The starting design is an antibody Fv modelled against a YbaB/EbfC DNA-binding family protein from Nocardia, with its loops resting across the target's strands. All structures and binding outcomes here are computed rather than measured.

Target sequence: MVVDGVPVTVMIERPEVDRAGIAWRCRLRVVRGNGRLEQSQVVGGSAGAVLQQALDLAGERLGVSEEVLLGGADVGGILG

Starting design: VH: QVQLQESGPGLVKPSETLSLTCTVSGFSVSEDDWHWVRQAPGKGLEWLGVITKYGFTTYNTPFTSRLTISVDTSKNQFSLKLSSVTAADTAVYYCARDGFDETLHWGQGTLVTVSS VL: EIVLTQSPDFQSVTPKEKVTITCRASQSINDLLHWYQQKPDQSPKLLIKHASTLESGIPSRFSGSGSGTDFTLTINSLEAEDAATYYCQQDIEYPYTFGQGTKLEIK

Binder residues are marked HC (heavy chain) or LC (light chain), and numbering runs sequentially along each chain. HC D33 forms salt bridges with target R27 and R29, HC D98 with target R27, and LC D31 with target R25. HC Y54 and F56 cover a hydrophobic patch made of target M11, V31 and L37. CDR-L3 hydrogen bonds to target Q39 and Q41, while LC L32 lies against target R25, Q41 and V43. Each variant is built from and compared with the reference, the best design so far.

What happens with T to N at HC position 52 and Y to F at HC position 54? The variant ranks about level with the reference, which stays. HC N52 still meets target L37, and HC F54 still meets target M11. Nearby, HC F56 loses its packing against both, with no evident net cost.

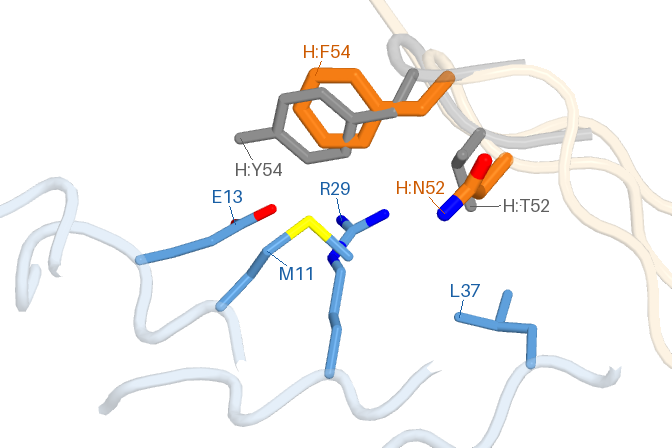
HC T to N at 52 and Y to F at 54, old side chains gray and new orange, with target M11, E13, R29 and L37 in blue. Each close-up shows one of several predicted models, with close polar atoms joined by dashes; the text follows the consensus of the predictions, so the two can differ.

How does the design respond to T to S at HC position 58 and I to S at LC position 92? Predicted affinity increases, and both mutations carry forward. HC S58 keeps the hydrogen bond to target L37's backbone, and LC S92 keeps the backbone pairing with target Q41, so neither bond seems to need a branched side chain. LC E93 gains contact with target S40, while LC Y96 loses its bond to target Q39. Neither mutation can be credited alone.

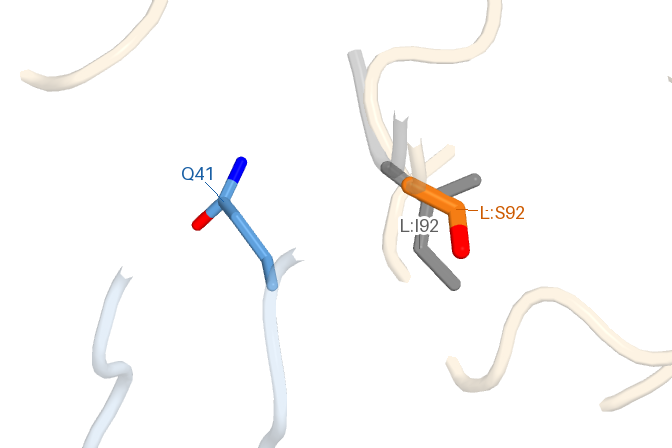
LC I to S at 92, beside target Q41.

What about Y to L at HC position 54? It is predicted to be neutral and is not kept. Leucine only grazes target M11, where tyrosine rests against it, suggesting that this contact contributes little.

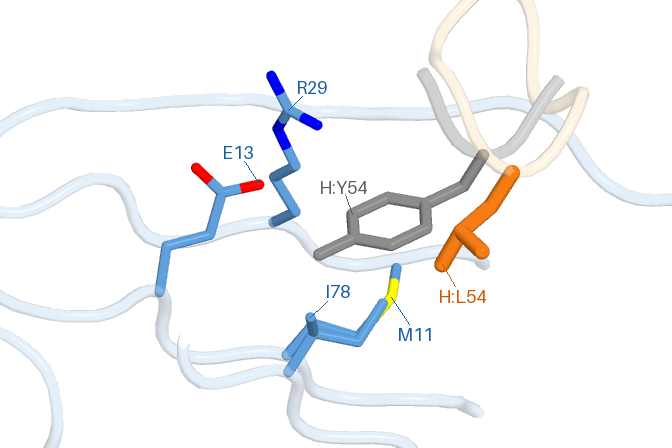
HC Y to L at 54, with target M11, E13, R29 and I78.

Does T to V at HC position 57 matter? The ranking hardly moves, so threonine stays. It only brushes target L37, and the similarly shaped valine is just as peripheral, near target G35 and L37.

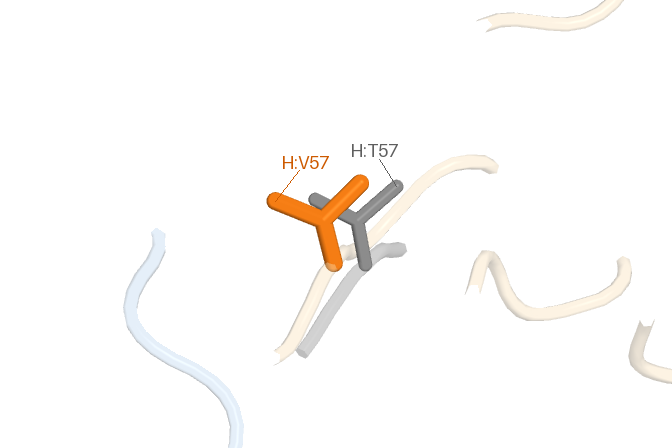
HC T to V at 57, with no target residue close enough to draw.

How does F to M at HC position 56 fare? Predicted affinity is essentially unchanged, and the reference stands. The flexible, nonpolar methionine retains target M11 and L37 but gives up the ring's contact with target V31.

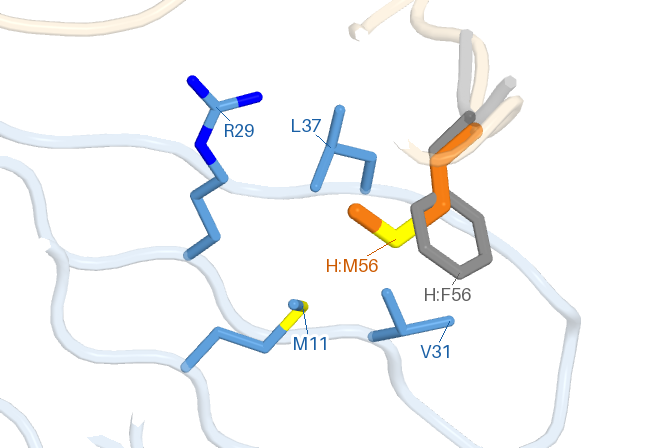
HC F to M at 56, with target M11, R29, V31 and L37.

And F to Y at HC position 56? This mutation is predicted to be neutral and is set aside. Either ring covers target M11, V31 and L37, and the added hydroxyl finds no hydrogen-bond partner on the target.

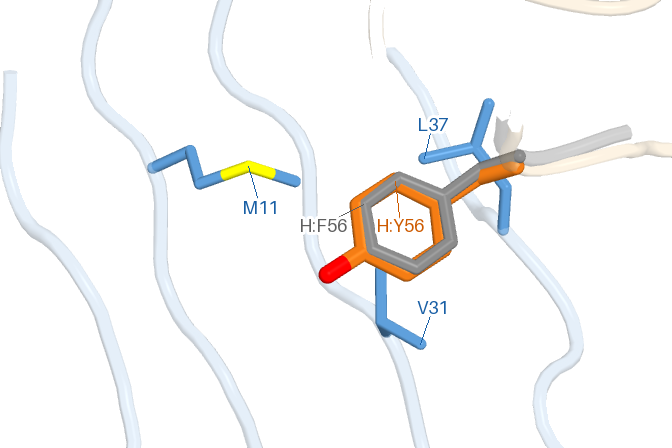
HC F to Y at 56, with target M11, V31 and L37.

What follows from H to Q at LC position 50? The variant ranks far lower and is dropped. Histidine both lies against target R25 and hydrogen bonds to it. Glutamine can hydrogen bond too, but may be a poor substitute for a flat ring beside arginine. The variant cannot be placed reliably on the target, so this is an inference from the old contacts.

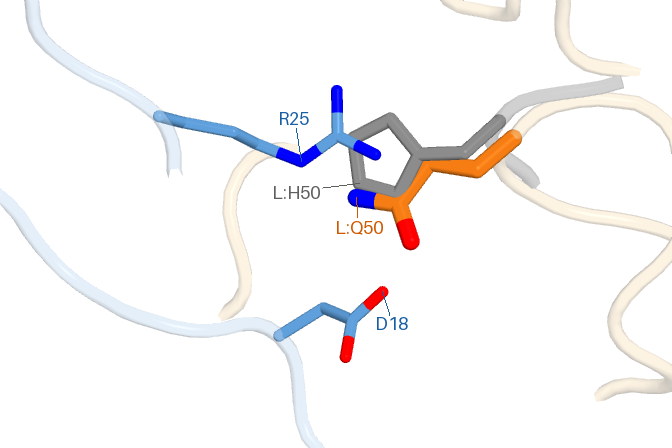
LC H to Q at 50, with target D18 and R25.

What does Y to L at LC position 94 do? It is predicted to be beneficial and joins the reference. Leucine preserves the packing against target L37 and Q39 and the backbone pairing with the latter. Tyrosine's side-chain hydrogen bond to target Q39 disappears, but LC Y96 now bonds to that residue, while HC F56 loses contact with target L37. Nonpolar packing may be all this side chain needs to supply.

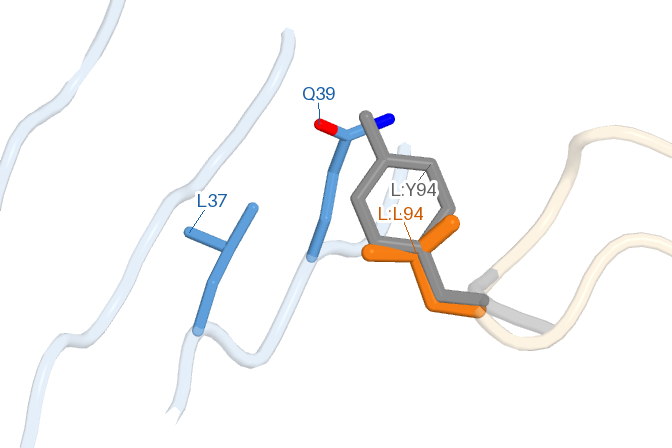
LC Y to L at 94, with target L37 and Q39.

Where does E to V at HC position 102 rank? It comes out about even with the reference, so glutamate remains. The acid only skims target R25, R27 and Q41, which may be why its charge is dispensable here. Valine makes no lasting target contact, although HC F100 now reaches target E16.

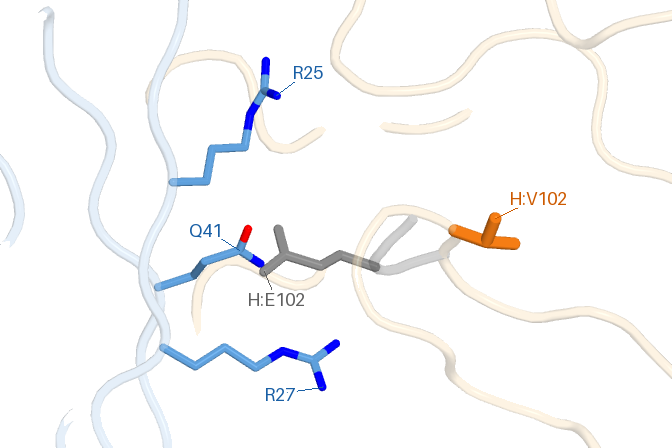
HC E to V at 102, with target R25, R27 and Q41.

What comes of D to S at LC position 91 with L to D at LC position 94? Predicted affinity decreases sharply, and neither is kept. In the reference, the backbone of LC D91 bonds to target Q41, and LC L94 sits against target L37 and Q39. The variant has no dependable modelled placement. Putting a charge against a target leucine is plausibly costly, but the two mutations cannot be separated.

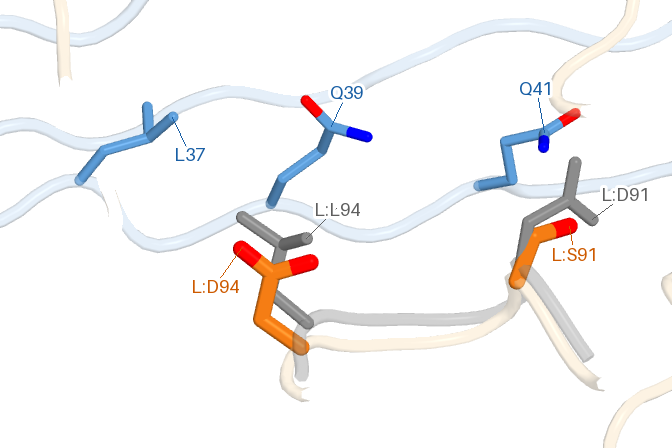
LC D to S at 91 and L to D at 94, laid onto the reference pose, with target L37, Q39 and Q41.

How do Y to K at HC position 54 and L to D at LC position 32 fare together? The pair ranks lower and is discarded. HC K54 scarcely reaches target M11. LC D32 gains a salt bridge to target R25 but loses leucine's contact with target V43. Hydrogen bonds from LC H50 to target R25 and from LC D91 to target Q41 also vanish, though HC E102 gains one to target Q41. The new charge pair apparently fails to repay the combined losses.

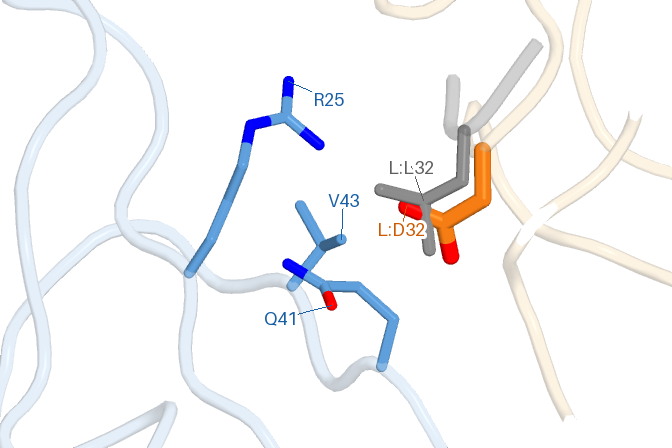
LC L to D at 32, with target R25, Q41 and V43.

What does Y to F at HC position 54 do alone? Predicted affinity holds steady, and tyrosine stays. Both rings rest on target M11, so the hydroxyl appears unnecessary. HC K53 comes near the like-charged target R29 without an evident penalty.

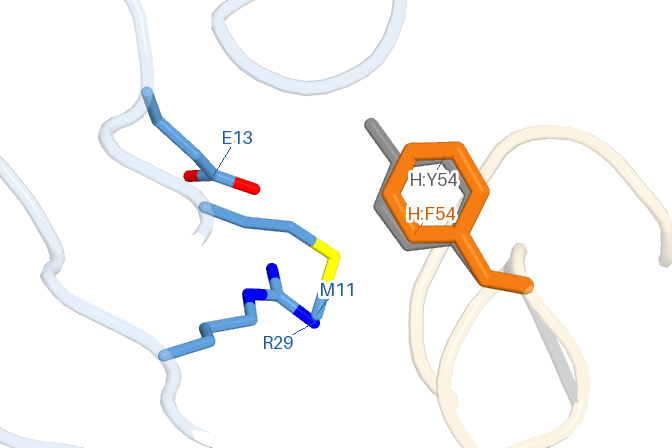
HC Y to F at 54, with target M11, E13 and R29.

What is the effect of D to Y at HC position 33? It is predicted to be strongly deleterious, so aspartate remains. Tyrosine touches and hydrogen bonds to target R29, but cannot replace the salt bridges to target R27 and R29. HC Y54 also loses target M11, and LC Y96 loses a bond to target R27. These neighbouring arginines probably need a compact negative partner.

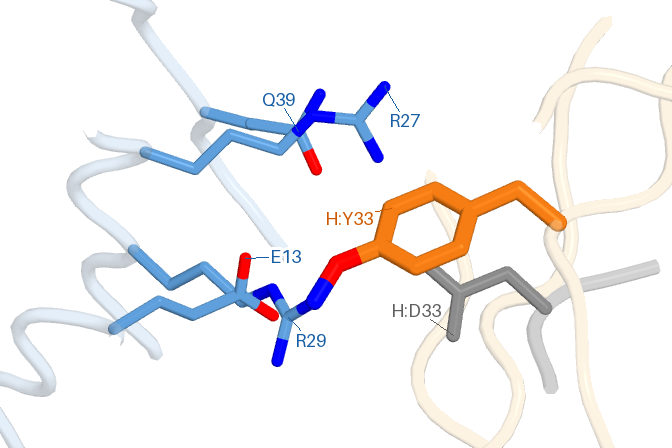
HC D to Y at 33, with target E13, R27, R29 and Q39.

What if F to M at HC position 56 accompanies L to F at LC position 94? The variant ranks about the same and is not adopted. LC F94 reproduces leucine's contacts, consistent with a site that accepts different nonpolar side chains. HC M56 trades target V31 for L37, and HC Y54 slips off target M11.

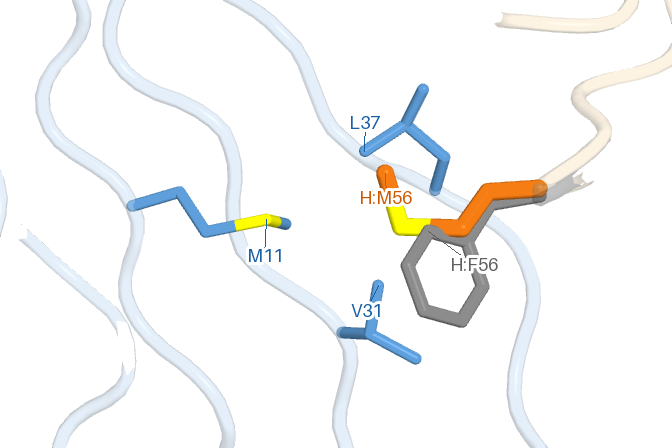
HC F to M at 56, with target M11, V31 and L37.

How about Y to F at HC position 54 with F to Y at HC position 56? The swap is predicted to be neutral, leaving the reference in place. Both rings still touch target M11, and HC Y56 keeps target V31, so the hydroxyl's location seems unimportant.

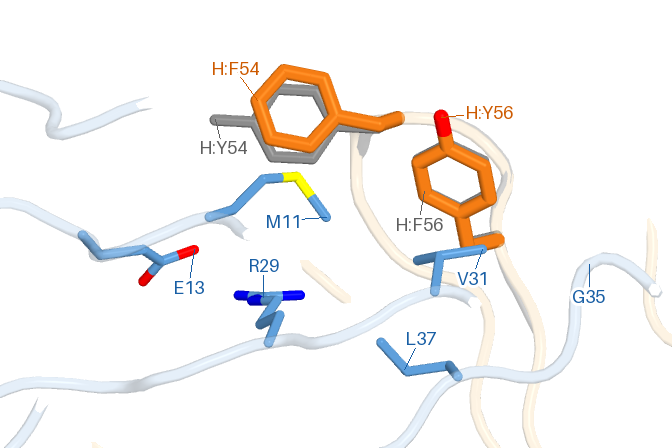
HC Y to F at 54 and F to Y at 56, with target residues including M11, V31 and L37.

What happens with L to W at LC position 32? The variant ranks higher and becomes the reference. Leucine touches target Q41 and V43; tryptophan also reaches target R25 and V42 and hydrogen bonds to the backbone of target Q41. Its broad ring and NH donor probably suit this exposed strand. Elsewhere, HC T52 gains contact with target L37 and HC F100 with target R25, while HC K53 nears target R29 and LC Y96 loses its bonds to target R27 and Q39.

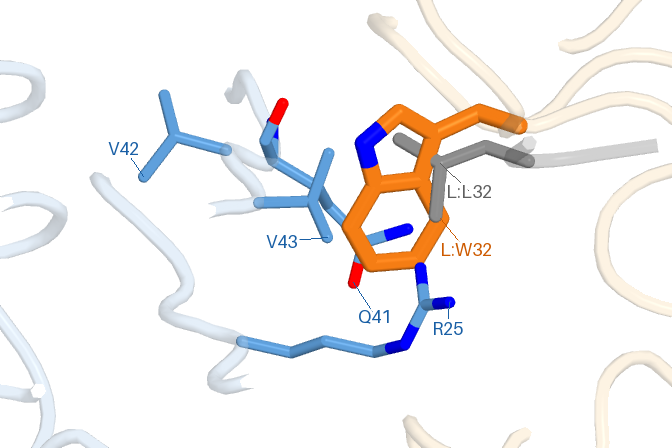
LC L to W at 32, with target R25, Q41, V42 and V43.

The best design overall carries T to S at HC position 58, along with L to W at LC position 32, I to S at LC position 92 and Y to L at LC position 94. It ranks far higher than the start, and its interface is predicted with moderate confidence.

Final design: VH: QVQLQESGPGLVKPSETLSLTCTVSGFSVSEDDWHWVRQAPGKGLEWLGVITKYGFTSYNTPFTSRLTISVDTSKNQFSLKLSSVTAADTAVYYCARDGFDETLHWGQGTLVTVSS VL: EIVLTQSPDFQSVTPKEKVTITCRASQSINDWLHWYQQKPDQSPKLLIKHASTLESGIPSRFSGSGSGTDFTLTINSLEAEDAATYYCQQDSELPYTFGQGTKLEIK

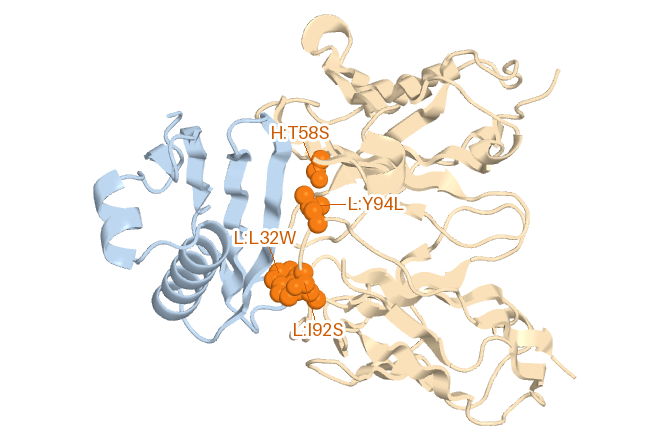
The final complex, with the target pale blue, the binder pale orange and side chains that differ from the start as orange spheres.

The predictions favor a binder that matches the target's arginines with acids and rings. HC D33 and D98 supply charge at the target's R27 and R29 cluster, while LC D31, H50 and W32 surround target R25. Along target Q39 to V43, they favor tryptophan at LC 32, a nonpolar side chain such as leucine at LC 94, and backbone hydrogen bonds from LC 91, 92 and 94. Serines at HC 58 and LC 92 are favored as a pair. HC 54 and 56 accept several hydrophobic side chains, and HC 57 and 102 tolerate valine. The predictions argue against tyrosine at HC 33 and glutamine at LC 50 and, less certainly because each comes with another mutation, against aspartate at LC 32 or 94.